# Designing a minibinder against PemK

The target is the growth inhibitor PemK from an unclassified Limnohabitans.

Target sequence: MTSKPSFSVGDVVMIVFPYTDLSSNKLRPAVLITHPDRDGDFIAAAVTSKSGHEGSLPLSNTDMVAGNLKKDSYIRADKLFTFHASIVKRNIGQVKPGIVRNTLNVLCPVLGCC

Starting binder: MEIKRTLERILKIIRKIFKSKKDGRFEFKFGGNTFEFRIYPDGPYVEIRRINTPRSAFIYLFRA

Predicted starting complex, target first:
Amino acid sequence: MTSKPSFSVGDVVMIVFPYTDLSSNKLRPAVLITHPDRDGDFIAAAVTSKSGHEGSLPLSNTDMVAGNLKKDSYIRADKLFTFHASIVKRNIGQVKPGIVRNTLNVLCPVLGCC
Amino acid sequence: MEIKRTLERILKIIRKIFKSKKDGRFEFKFGGNTFEFRIYPDGPYVEIRRINTPRSAFIYLFRA
């Protein structure tokens, strides 16, 4: 069944990121790429509607196993957030497992893992 | 997962330095690679790059 204990890798979430413009109310979409660490912190890759970033991955509704996007988007594997679940405002869906794998494969050369 | 574990370990190093509130450029070695990262005085992120490679990642951190 679909019941998750909390959040899962591949979830698309909206988070509040307080450093972006002083307003503290800007919501940012992101895809979870790790399980929480022992402190409860996730790592996520940014989702944007803007094209043109080198290495970004297209993300459309055909890539979703649950929920939907309002418009075609991109995952920036080179723009990461680390945060506790308490700053998540909502879960808007989940991507297919291959999408997370592809995101990590873009990040791997940056980290020297391949 | 190797990639995820590597990222988590790198982030622990970066968080330690970020909590000290130092800004500037720092180097560290991990997993056979040398990394340069940059902490800005007012910025909400750290830029990290393997030395002599073209690509950076940007990591946005929340602190307690």

All structures and binding effects described here come from computed models of the complex, and none has been measured.

## 1. Positions 2 and 15

The first variant makes two swaps in the binder's helix, E to L at position 2 and R to W at position 15. E2 has no lasting contact, while R15 forms salt bridges with target D37 and D41 and a hydrogen bond to T82.

Predicted binding is weaker, so the starting binder remains the working design. L2 only grazes target C113, and W15 only grazes T82. Tryptophan cannot pair with acidic residues as arginine does, which is the likely cost, although the swaps are not tested separately.

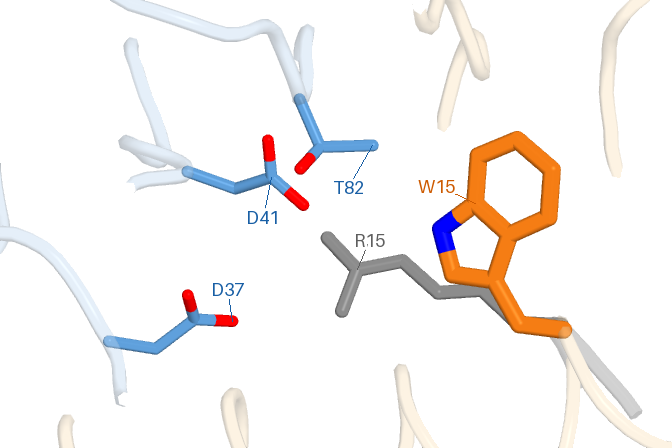
R to W at binder position 15 beside target D37, D41 and T82, with the old side chain in gray, the new one in orange and target residues in blue. Each close-up shows one of several predicted models, with close polar atoms joined by dashes; the text goes by what most predictions agree on, which may be fewer bonds.

## 2. Position 57

Next comes A to I at position 57, in the binder's fourth strand. The alanine makes only glancing contact with target D78, L107 and V110.

The swap is computed to be favorable and joins the working design. I57 rests against target D78, L107 and L111, so the larger hydrophobic side chain probably fills space that alanine leaves open.

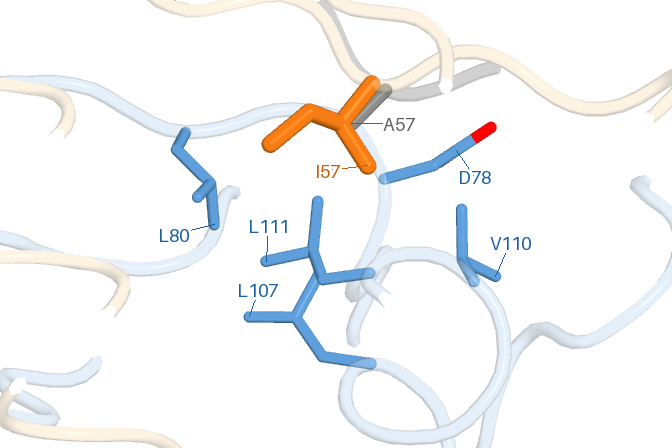
A to I at binder position 57, with target D78, L80, L107, V110 and L111.

## 3. Position 35

This variant swaps F to K at position 35, in the second strand, where the ring lies against target L111.

Predicted binding is much weaker, and F35 stays. K35 contacts target G112 instead, and binder N33 and R50 lose hydrogen bonds to the backbone of target G112 and P109, respectively. A charged side chain is probably a poor cover for leucine, and the disturbance appears to spread to its neighbors.

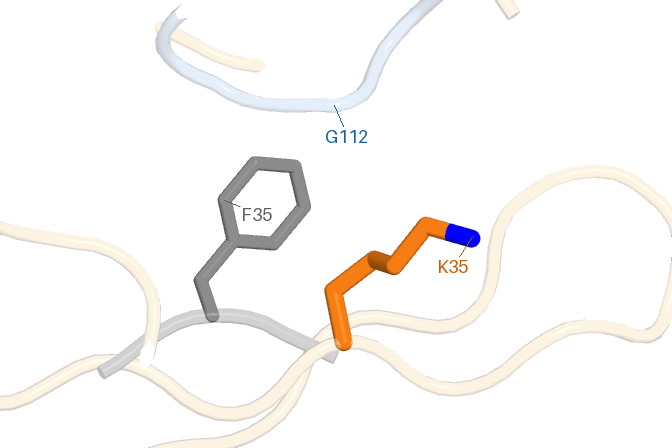
F to K at binder position 35 near target G112, with the old binder laid onto the new pose.

## 4. Position 8

Here the swap is E to K at position 8, a helix site with no persistent target contact.

The variant scores about level with the working design and is not kept. K8 also stays clear of the target, which may explain why reversing the charge matters so little. A new salt bridge from binder R15 to target D39 brings no evident gain.

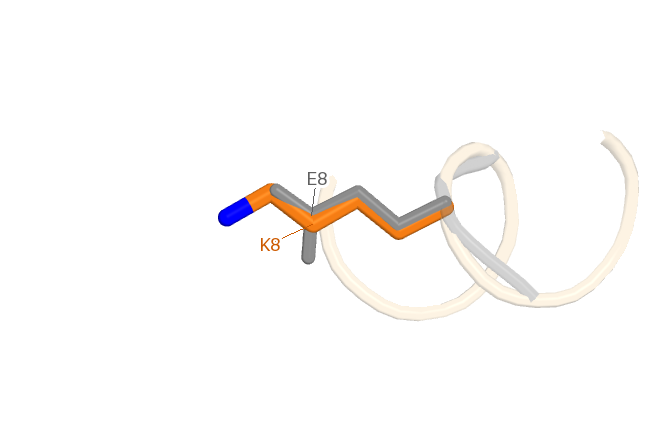
E to K at binder position 8, with no target residue close enough to draw.

## 5. Positions 4, 8 and 62

Three swaps come together: K to V at position 4, E to K at position 8 and F to V at position 62. In the working design, K4 and E8 have no stable contacts. F62, in the fourth strand, touches target I15, F17, P18, F81, F83 and I87.

Predicted binding is stronger, and all three are carried forward. V4 brushes target T34 and L104, and K8 brushes H35. V62 retains F17, P18, F81 and I87 and forms a backbone hydrogen bond with T82. Valine suits strands and may help this one pair with the target. Since K8 alone made little difference, the valines are the likelier contributors, but neither is isolated.

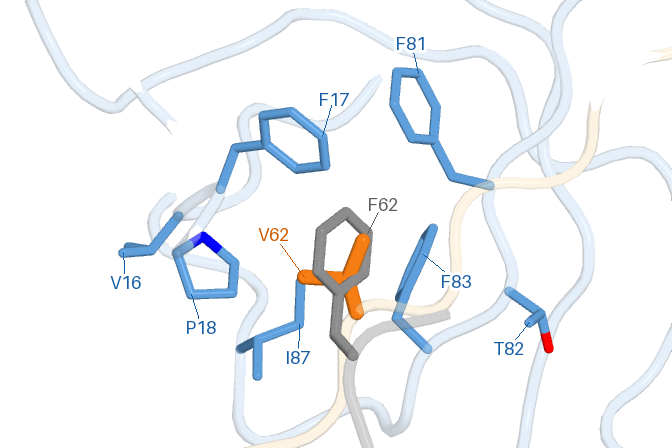
F to V at binder position 62, with target V16, F17, P18, F81, T82, F83 and I87.

## 6. Positions 3 and 46

The swaps are I to A at position 3 and V to A at position 46. I3, in the helix, contacts target L104, L107, L111 and C113. V46, in the third strand, has no regular partner on the target.

The pair is predicted to boost binding, and both enter the working design. A3 sits against target L104 and C108, A46 remains out of contact, and binder L7 now reaches target L80. Smaller side chains may let the helix settle differently, but several contacts are lost too, and the contacts do not clearly explain the gain.

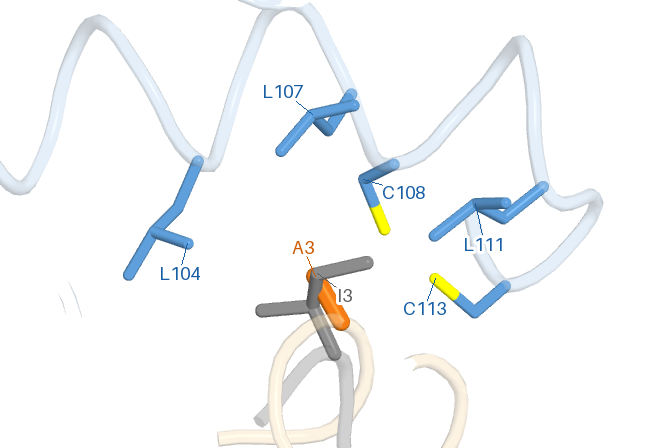
I to A at binder position 3, with target L104, L107, C108, L111 and C113.

## 7. Position 64

At the binder's C terminus, the swap is A to Q at position 64. The alanine lightly touches target S86 and I87.

Predicted binding is essentially unchanged, so A64 stays. Q64 just reaches target P18, and binder R63 gains a salt bridge with target D41. The terminal side chain seems too peripheral to matter much.

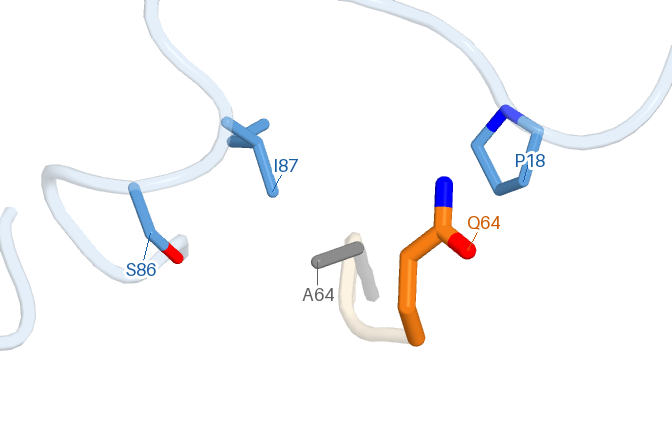
A to Q at binder position 64, with target P18, S86 and I87.

## 8. Positions 4 and 59

This variant combines V to Q at position 4 with I to L at position 59. V4 lies against target T34 and L104, and I59, in the fourth strand, against L80.

It scores below the working design and is set aside. Q4 keeps the valine's contacts and adds a hydrogen bond to the backbone of target I33, while L59 touches L80, F81 and T82. These added contacts do not account for the loss. One possibility is that isoleucine, branched at its beta carbon, supports the strand better than leucine.

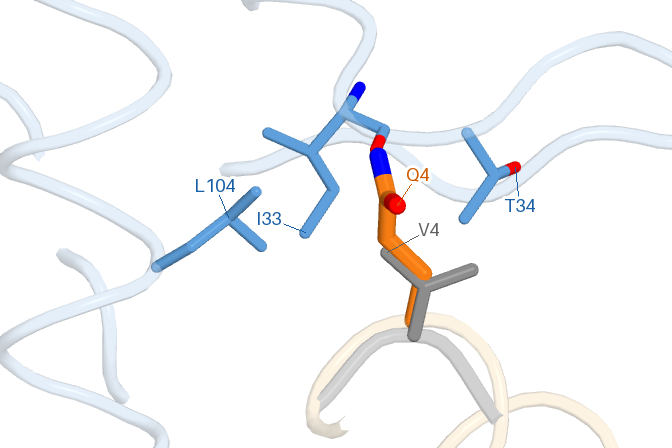
V to Q at binder position 4, with target I33, T34 and L104.

## 9. Positions 59 and 61

Two fourth-strand residues trade identities: I to L at position 59 and L to I at position 61. I59 contacts target L80, and L61 contacts T82.

The combination is predicted to be severely damaging and is dropped. Each new residue keeps the same partner, so the contacts offer no explanation. Hydrophobicity is conserved, which suggests that side-chain shape matters along this strand.

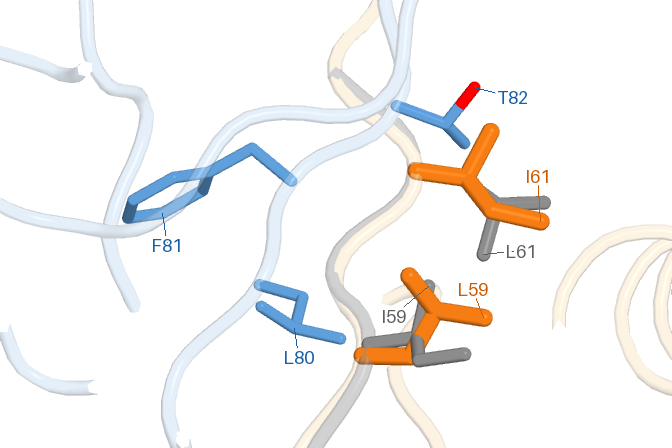
I to L at binder position 59 and L to I at position 61, with target L80, F81 and T82.

## 10. Positions 33 and 62

The swaps are N to H at position 33 and V to T at position 62. N33, in the second strand, hydrogen-bonds to the backbone of target G112. V62 touches target F17, F81 and I87 and has a backbone bond with T82.

The pair is predicted to be tolerated, without a gain, and is not adopted. H33 preserves the bond to G112 and also leans against that residue. T62 contacts F17 and F83 but loses the T82 bond. Both may be adequate substitutes, or their effects may cancel.

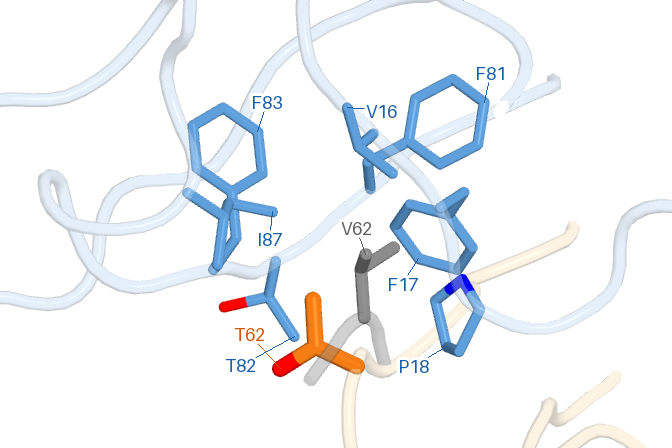
V to T at binder position 62, with target V16, F17, P18, F81, T82, F83 and I87.

## 11. Position 6

This swap is T to I at position 6, where the helix meets target L111.

The computed effect is neutral, and T6 remains. I6 reaches both target L111 and C113, but binder N33 loses its bond to target G112. The extra hydrophobic contact and the lost bond may offset each other.

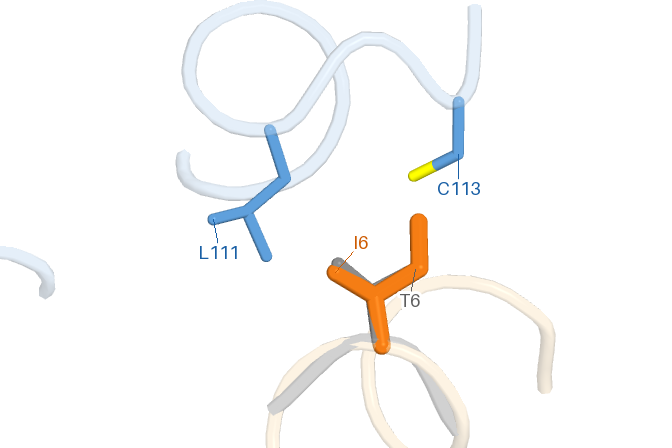
T to I at binder position 6, with target L111 and C113.

## 12. Positions 4, 6 and 59

The variant brings together V to Q at position 4, T to I at position 6 and I to L at position 59. V4 touches target T34 and L104, T6 touches L111, and I59 touches L80.

The set is computed to be unfavorable and is discarded. The new side chains make the same contacts as in variants 8 and 11, and binder N33 again loses its G112 bond. Because I6 alone is neutral, suspicion falls on Q4, L59 or both.

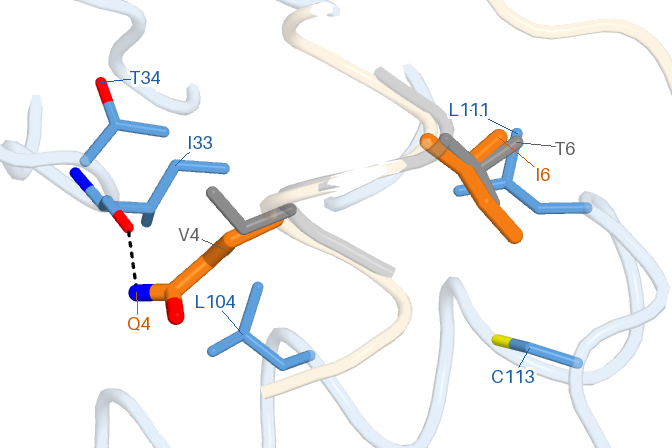
V to Q at binder position 4 and T to I at position 6, with target I33, T34, L104, L111 and C113.

## 13. Position 61

The single swap is L to E at position 61, where leucine rests on target T82.

It is predicted to diminish binding sharply, so L61 is retained. E61 still touches T82 and gains a backbone hydrogen bond to target Y19. Placing a charge against the target probably costs more than that bond returns. Together with variant 9, this suggests that both leucine's nonpolar character and its shape may matter.

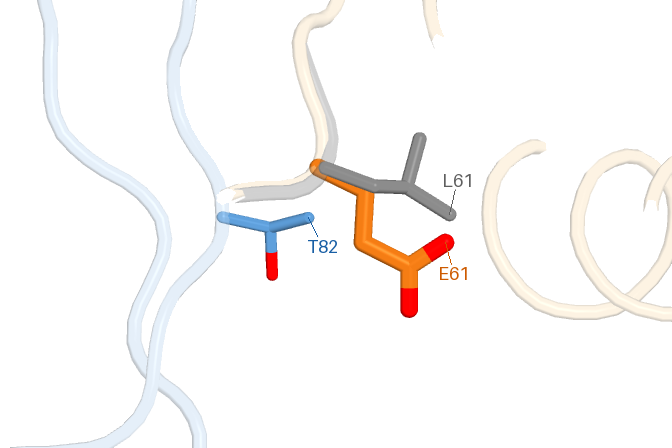
L to E at binder position 61, with target T82.

## 14. Position 11

Next is L to A at position 11, a helix residue in contact with target I43 and T82.

Predicted binding hardly moves, and the working design keeps L11. A11 only skims I43, while binder R15 gains contact with target D41 and T82. The arginine may compensate, or the leucine may contribute less than its contacts imply.

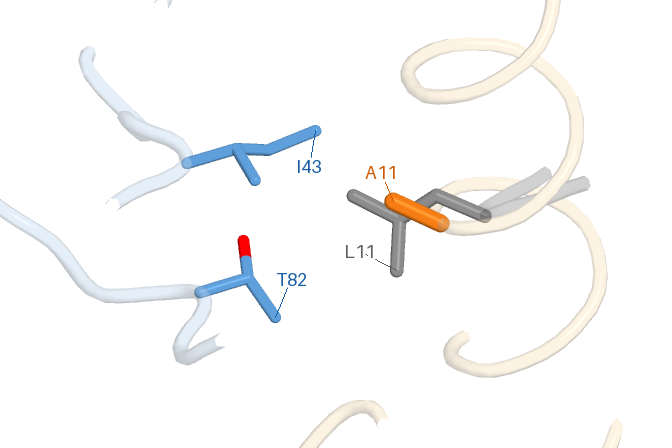
L to A at binder position 11, with target I43 and T82.

## 15. Positions 7 and 35

The swaps are L to I at position 7 and F to W at position 35. L7 contacts target L80 and L111, and F35 also lies on L111.

The variant scores about the same as the working design and is not taken forward. I7 keeps both partners and adds target I43, and W35 stays on L111, though binder N33 loses its G112 bond. Unlike lysine, tryptophan preserves an aromatic cover for L111, which probably explains the tolerance.

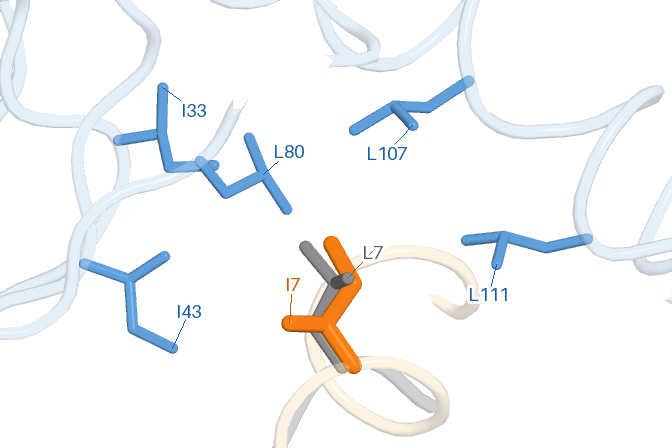
L to I at binder position 7, with target I33, I43, L80, L107 and L111.

## 16. Positions 18, 59 and 64

This variant has F to M at position 18, I to L at position 59 and A to Q at position 64. F18, in the helix, makes no consistent target contact. I59 touches target L80, and A64 grazes S86 and I87.

Predicted binding is weaker, and none of the swaps is kept. M18 stays out of contact, L59 touches target L80 and T82, and Q64 brushes H84. Binder I57 loses target D78, and V62 loses F81. Every variant containing L59 scores below the working design, making it the leading suspect, although it is never tested alone.

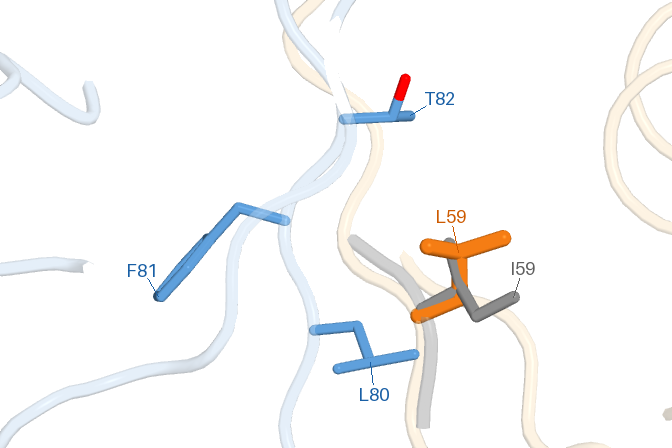
I to L at binder position 59, with target L80, F81 and T82.

## The resulting design

The best design is variant 6, which carries A3, V4, K8, A46, I57 and V62. It scores far above the starting binder, and its interface is predicted with confidence.

Final binder: MEAVRTLKRILKIIRKIFKSKKDGRFEFKFGGNTFEFRIYPDGPYAEIRRINTPRSIFIYLVRA

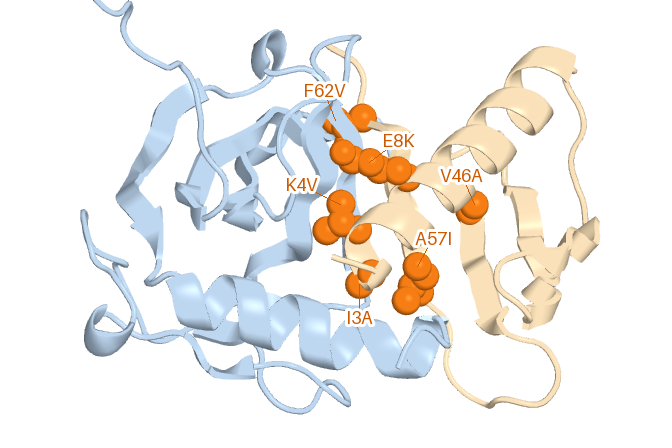
The whole final complex, with the target in pale blue, the binder in pale orange and side chains that differ from the start as orange spheres.

## What this target wants from a binder

The predictions favor a binder strand that pairs with the target's backbone, with binder F58, Y60 and V62 bonding to target D78, L80 and T82. Along that strand, they favor isoleucine over alanine at 57, isoleucine at 59 and leucine at 61. Binder Y60 and V62 cover target F17 and F81, and position 62 does not appear to need a large ring.

Around the target helix bearing L104 and L111, the models favor nonpolar cover: an aromatic residue at binder position 35 and an aliphatic one at 7. Small A3 and V4 belong to favorable combinations, though neither is isolated. Polar anchors complete the modelled interface, with binder R15 pairing with target D37 and D41, and binder R50 bonding to the backbone of target P109 and V110.

Binder positions 6, 8, 11 and 64 tolerate the swaps tried. The predictions argue most strongly against lysine at 35 and glutamate at 61. With less certainty, they also argue against replacing R15 with tryptophan, placing glutamine at 4, or changing the branching at 59 and 61.